How does a small protein hold on to the exposed edge of a β-strand? The backbone there offers hydrogen bonds, but water competes for them, and the surroundings mix small nonpolar groups with charged side chains. That was the problem posed by this site on shikimate kinase from Planctomycetia.

Here is the target sequence: MTRATLGSVPRLVLMGLRCAGKSTVARLLAERTGLGWEDLDDRTAQLMGVPSAGEGIVRQGLAAFRDAESRSLRQALEGPGGAAIVALGGGTPTAPGAAGLLRSARAAQGPGRAVVVYLHAPAWVLAARMRAGGAAGRPALLNDPGRSAADEVSQLYEQRDGLYRELADAVVEVGDAQQGRILSAVTAAWGIG

And here is the starting design, a 63-residue minibinder: MEQEEIKIEDVPEEEMAAIRARAEDFAGFPLKIFKMKDPDGEKFIVYSFRDEDGREFLILKDI

Predicted complex (target, then binder):
Amino acid sequence: MTRATLGSVPRLVLMGLRCAGKSTVARLLAERTGLGWEDLDDRTAQLMGVPSAGEGIVRQGLAAFRDAESRSLRQALEGPGGAAIVALGGGTPTAPGAAGLLRSARAAQGPGRAVVVYLHAPAWVLAARMRAGGAAGRPALLNDPGRSAADEVSQLYEQRDGLYRELADAVVEVGDAQQGRILSAVTAAWGIG
Amino acid sequence: MEQEEIKIEDVPEEEMAAIRARAEDFAGFPLKIFKMKDPDGEKFIVYSFRDEDGREFLILKDI
């Protein structure tokens, strides 16, 4: 039984595209609540035996990364010792079986229950954050030569936004909203305030 | 976290139209508008559209 599932606090799962601020929100909420948190990309990297998620993709390929990501998500949601607050990778819900795991966690009663929050920003906001260096050094995820990293974000948004809205208990617009307001809104959606 | 509810009729029509455009597919669902405080005690407005399954779309706006 994890701290997050002791009957009074469901697990918080944060999803969203790269540069949406998932890890920052998770860390700050963990600091405010005293609960544990994890970035799922770190767990995936550990499972793959690589220093980072980006290196996992470069060294072992996207398909292998997604397979490891599915296992990491299952561990985080269903295994012993999962954190109360989990920040997903930008593409985690697209990994094999991941959407099913998220739906099951949302539907669960009692200790296994999770609240899934989609930190949403418009594609142009995410692209602007990428140009400001938010994703510098990360490998391309789409096999589309001639496309910039910012254009890739727009294509990924088009491919993923509908799914992420479907999987979420709450969608929180993070665009130009101040960080403290995002924290309060996520806390309210989580139901612990 | 205290919430001070705002009536829909008290929101300017132009602002309401902009909010519904941002909500996209959620704009047709029941709307609740309320003030919340951030961690520094500063108030802001939340527009919450909620579907039949309890899913929410939250838009945050400065006062």

Every structure and outcome I describe came from computational prediction, with no laboratory measurement behind it.

In the starting model, the binder's third strand ran along the target's Asp169 to Glu173, while its other strands faced the target helix bearing Arg181 and Ser184. Each variant was made from the best binder so far, the parent sequence, and compared with it.

We began with aspartate 38 to alanine and glutamate 42 to aspartate, and the variant ranked far worse. In the binder's first strand, Asp38 had rested against the target's Gly180 and Arg181, which alanine only grazed. Position 42, in the second strand, went from no steady contact to brushing Arg181. The binder's Asp40 gained a salt bridge to that arginine, but this apparently did not make up for the loss.

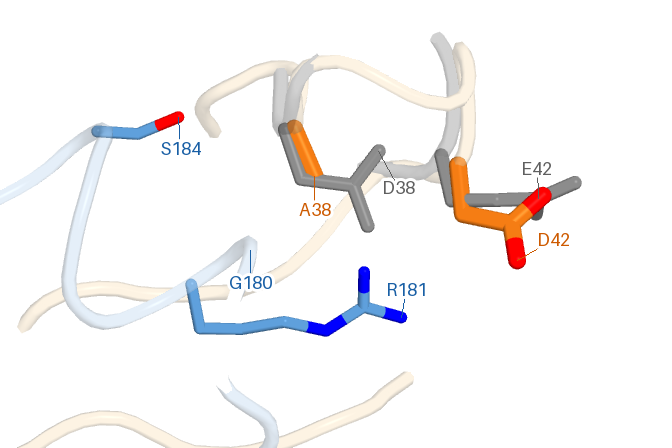
Aspartate 38 to alanine and glutamate 42 to aspartate near the target's Gly180, Arg181 and Ser184, with old side chains gray, new ones orange and target residues blue. Dashes in these pictures mark polar contacts in a single prediction; a bond that most other predictions lack is treated as absent in the text.

With glutamate 42 to aspartate and serine 48 to arginine, predicted affinity decreased. Both sat in the binder's second strand. Asp42 again just reached the target's Arg181, and neither residue at 48 made a steady contact, so the contacts did not explain the decline.

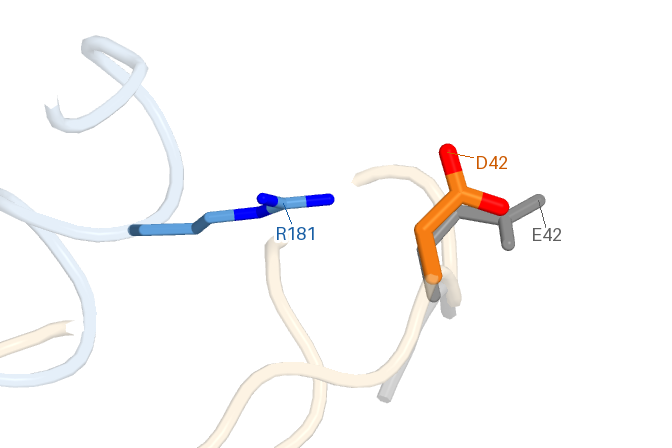
Glutamate 42 to aspartate beside the target's Arg181.

Arginine 55 to aspartate, with glutamate 56 to tryptophan, ranked far worse. In the binder's third strand, Arg55 had hydrogen-bonded to the backbone of the target's Glu166, despite the like-charged Arg106 nearby, and Glu56 had paired with the backbone of Asp169 and Val171. The variant could not be placed with confidence. Aspartate cannot donate arginine's hydrogen bond, though the bulky tryptophan may also have mattered.

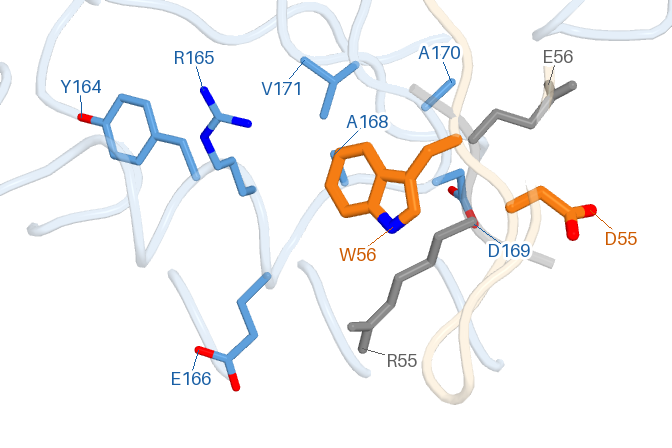
Arginine 55 to aspartate and glutamate 56 to tryptophan, laid onto the earlier pose near the target's Arg165, Glu166 and Asp169.

Next came arginine 22 to glutamate and aspartate 62 to tyrosine, and predicted affinity fell sharply. Arg22, in the binder's helix, had formed a salt bridge with the target's Glu173, and Asp62, in its tail, with Arg181. No reliable pose emerged. Reversing one charge and removing the other plausibly undid both pairings.

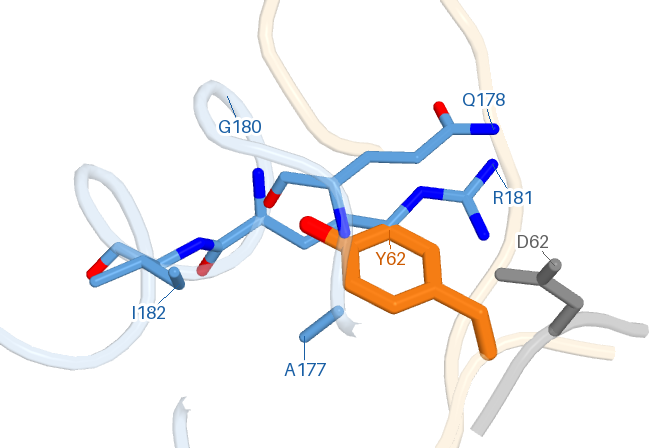
Aspartate 62 to tyrosine, laid onto the earlier pose near the target's Ala177, Gln178 and Arg181.

Serine 48 to arginine, together with glutamate 56 to threonine, ranked better and became the parent sequence. Arg48 still had no steady partner. Thr56 kept the backbone bonds to the target's Asp169 and Val171, while giving up glutamate's contact with Ala170. Threonine favors strands and removes a negative charge near Asp169, which may have helped, but neither edit was tested alone.

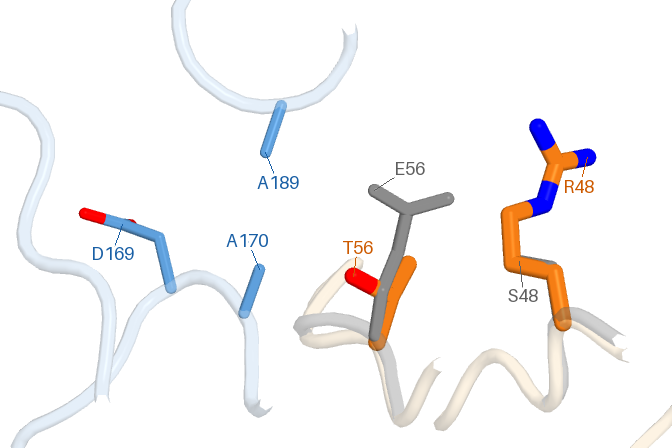
Glutamate 56 to threonine and serine 48 to arginine, with the target's Asp169, Ala170 and Ala189.

Aspartate 38 to alanine, now with phenylalanine 57 to isoleucine, produced a large decrease in predicted affinity. Ala38 still lay against the target's Gly180 and Arg181, and Ile57, in the third strand, against Val171 and Glu173. Elsewhere, the binder's Glu24 lost its salt bridge to the target's Arg165, and Pro39 left the target's Arg32. The binder's Arg22 paired with Glu173 but also approached Arg165. The cost may have come from this wider rearrangement.

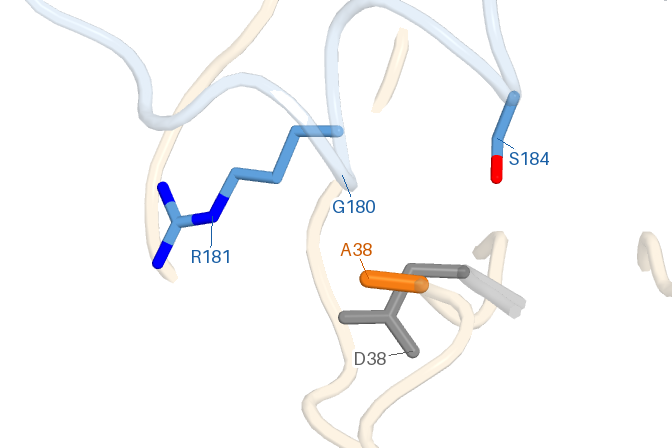
Aspartate 38 to alanine by the target's Gly180, Arg181 and Ser184.

The variant with aspartate 38 to leucine and leucine 58 to isoleucine ranked far worse. Leu58, in the third strand, had made backbone bonds to the target's Val171 and Glu173, and now the binding geometry was uncertain. Leucine at 38 removed a negative charge beside the target's Arg181, while isoleucine's branch near the backbone may have fitted poorly at 58.

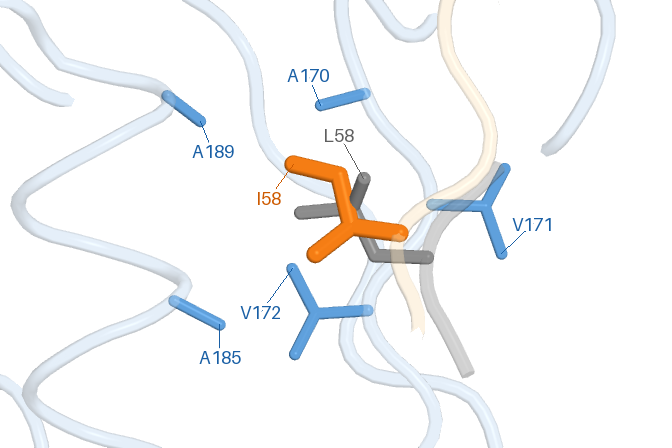
Leucine 58 to isoleucine near the target's Val171, Val172, Ala185 and Ala189.

Methionine 1 to valine and phenylalanine 57 to leucine left predicted affinity about the same, and the parent sequence stayed. The binder's first residue shifted from brushing the target's Ser184 and Gly193 to brushing Thr187. Leu57 covered Val171 and Glu173 as phenylalanine had, and the binder's Ile59 also settled against Glu173. An aromatic ring therefore seemed dispensable at 57.

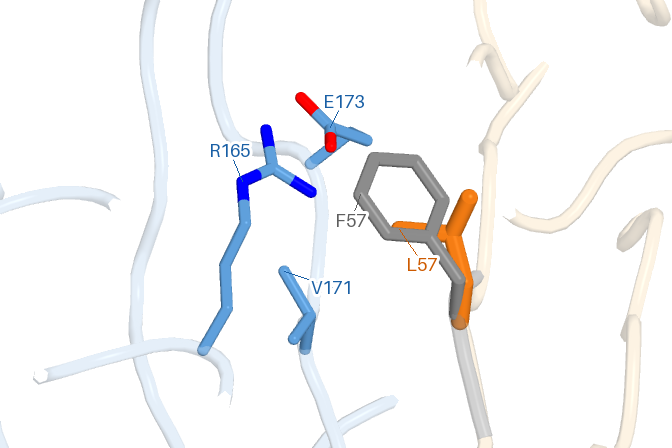
Phenylalanine 57 to leucine with the target's Arg165, Val171 and Glu173.

Phenylalanine 44 to tryptophan and phenylalanine 57 to tyrosine ranked far worse. Phe44, in the binder's second strand, had lain on the target's Arg181 and Ser184, and Phe57 on Val171 and Glu173. The model gave no trustworthy complex. The larger ring at 44 may have crowded the target helix, or the added hydroxyl at 57 may have been poorly accommodated.

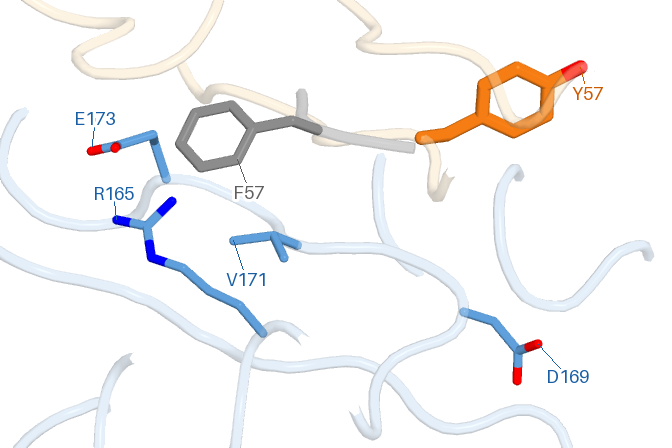
Phenylalanine 57 to tyrosine, laid onto the earlier pose near the target's Arg165, Val171 and Glu173.

For proline 39 to serine with leucine 60 to alanine, predicted affinity dropped steeply. The binder's loop residue Pro39 had touched the target's Arg32 and Gly180. Leu60, in the third strand, had nestled among Ala177, Arg181, Ile182 and Ala185. The pose became unreliable, perhaps because alanine left that hollow empty, perhaps because serine loosened the loop.

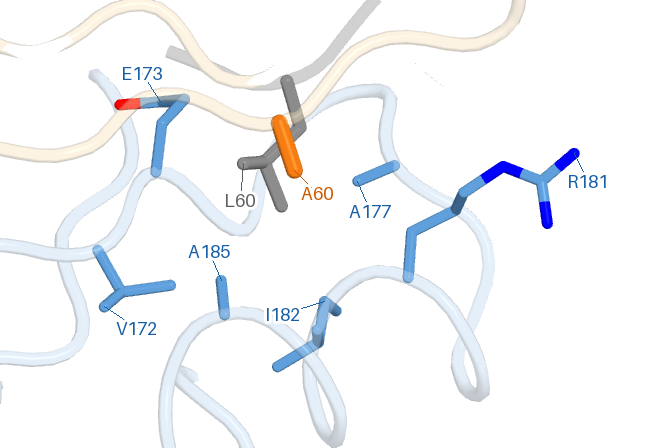
Leucine 60 to alanine among the target's Ala177, Arg181, Ile182 and Ala185.

Methionine 1 to glutamate, paired with alanine 23 to proline, ranked far worse. Met1 had only skimmed the target and Ala23 had no steady contact, yet the variant lacked a dependable pose. Position 23 lay in the binder's helix, where proline cannot donate a backbone hydrogen bond, so damage to the binder's own fold was a reasonable suspicion.

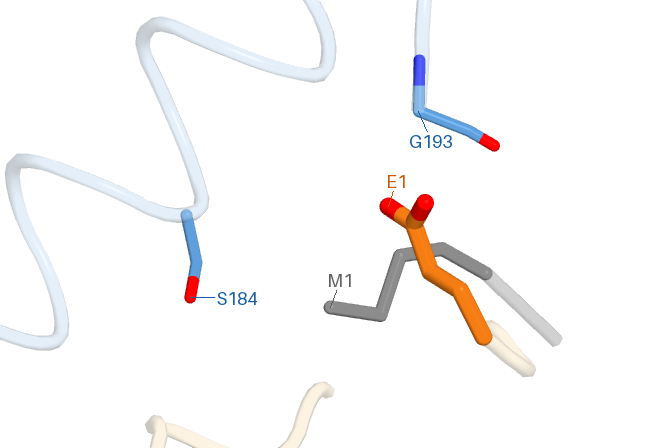
Methionine 1 to glutamate near the target's Ser184 and Gly193.

With glutamate 24 to glycine and leucine 58 to tryptophan, predicted affinity increased greatly, and both edits entered the parent sequence. Glycine in the binder's loop gave up the salt bridge to the target's Arg165, but also the like-charge encounter with Asp161. Trp58 retained the backbone bonds to Val171 and Glu173 and spread over Val172, Ala185, Ala188 and Ala189. Alanines leave room for a broad ring, so burying this nonpolar patch between strand and helix was an attractive explanation, although the glycine's share remained unknown.

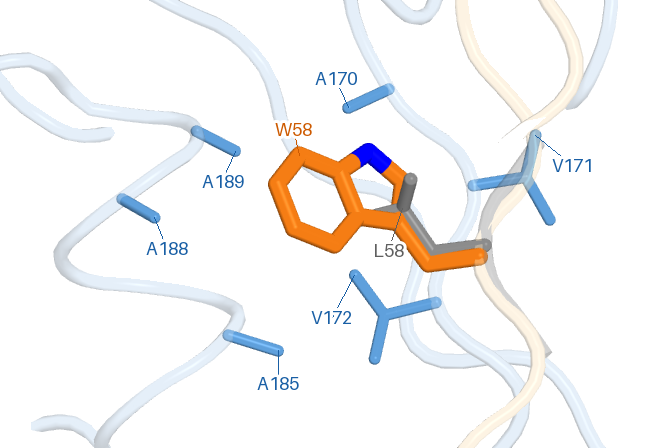
Leucine 58 to tryptophan with the target's Val172, Ala185, Ala188 and Ala189.

Phenylalanine 44 to leucine and arginine 55 to lysine ranked far worse. These mild-looking edits left no convincing pose. Leucine lacks the flat face that Phe44 had presented to the target's Arg181 and Ser184, and lysine might not reproduce arginine's bond to the backbone of Glu166. Either could have been responsible.

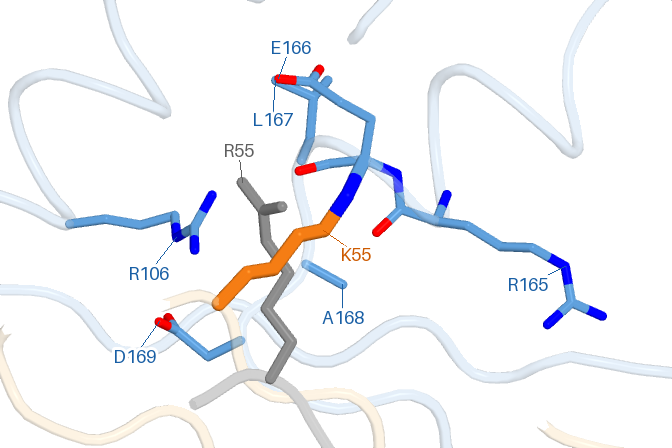
Arginine 55 to lysine near the target's Arg106, Arg165 and Glu166.

Glycine 54 to phenylalanine, with aspartate 62 to phenylalanine, lowered predicted affinity substantially. Gly54, in the third strand, had lightly touched the target's Asp169, and Asp62 had paired with Arg181. Again the placement was uncertain. Phenylalanine could not form that salt bridge, and at 54 it may have strained a backbone shape suited to glycine.

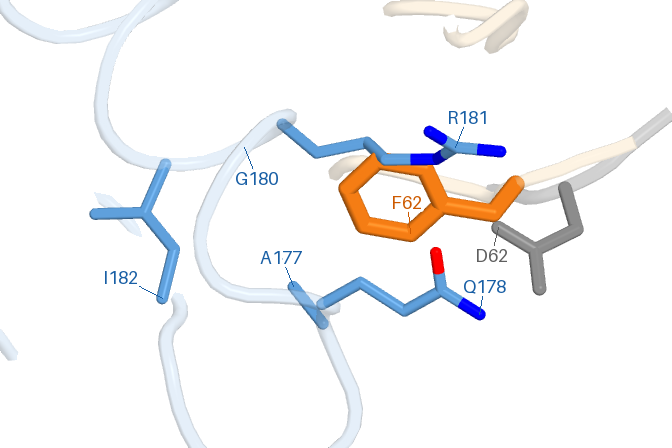
Aspartate 62 to phenylalanine, laid onto the earlier pose near the target's Ala177, Gln178 and Arg181.

Phenylalanine 44 to serine and isoleucine 59 to leucine ranked far worse. Ser44 still met the target's Arg181 but no longer Ser184, while Leu59, in the third strand, lay more fully against Glu173. The binder's Lys37 lost its backbone bond to Ser184, Phe57 left Glu173, and Leu60 left Ala177. New contacts from the binder's Arg22 and Asp62 did not rescue it, suggesting that the ring had helped seat the sheet against the target helix.

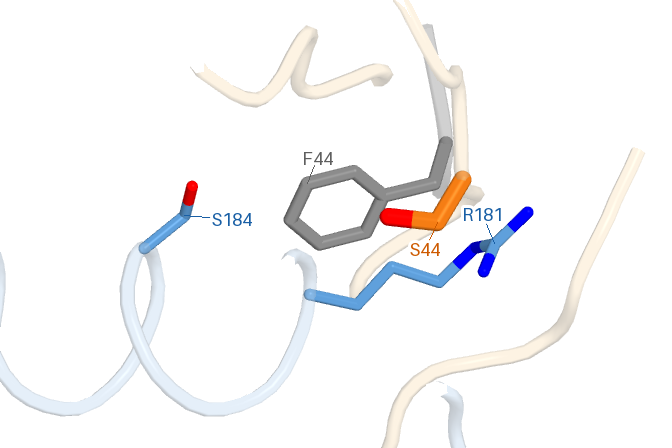
Phenylalanine 44 to serine by the target's Arg181 and Ser184.

The best design thus carried glutamate 24 to glycine, serine 48 to arginine, glutamate 56 to threonine and leucine 58 to tryptophan. It ranked far better than the start, with a confidently predicted interface in which the binder's Arg22 now paired with the target's Asp176.

Here is its sequence: MEQEEIKIEDVPEEEMAAIRARAGDFAGFPLKIFKMKDPDGEKFIVYRFRDEDGRTFWILKDI

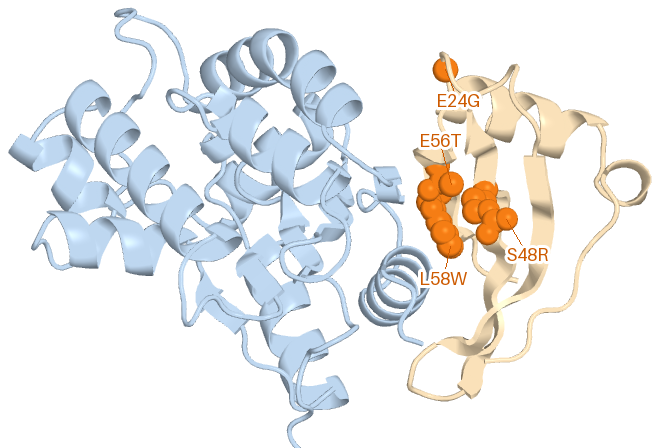
The final complex, with the target pale blue, the binder pale orange and side chains that differ from the start as orange spheres.

So what did this target want? With the caution that edits always came in pairs, the predictions favored a binder strand bonded through positions 56 and 58 to the backbone of the target's Asp169, Val171 and Glu173. They favored threonine at 56, phenylalanine or leucine at 57, a broad aromatic at 58 over the target's alanine patch, and leucine at 60 beside it. Around the target's Arg181, they favored phenylalanine at binder position 44 and aspartates at 38 and 62, with Arg55 reaching the target's Glu166 backbone at the other end. The things to avoid were replacing those aspartates or Arg55, resizing Phe44, shrinking Leu60, and putting proline into the binder's helix.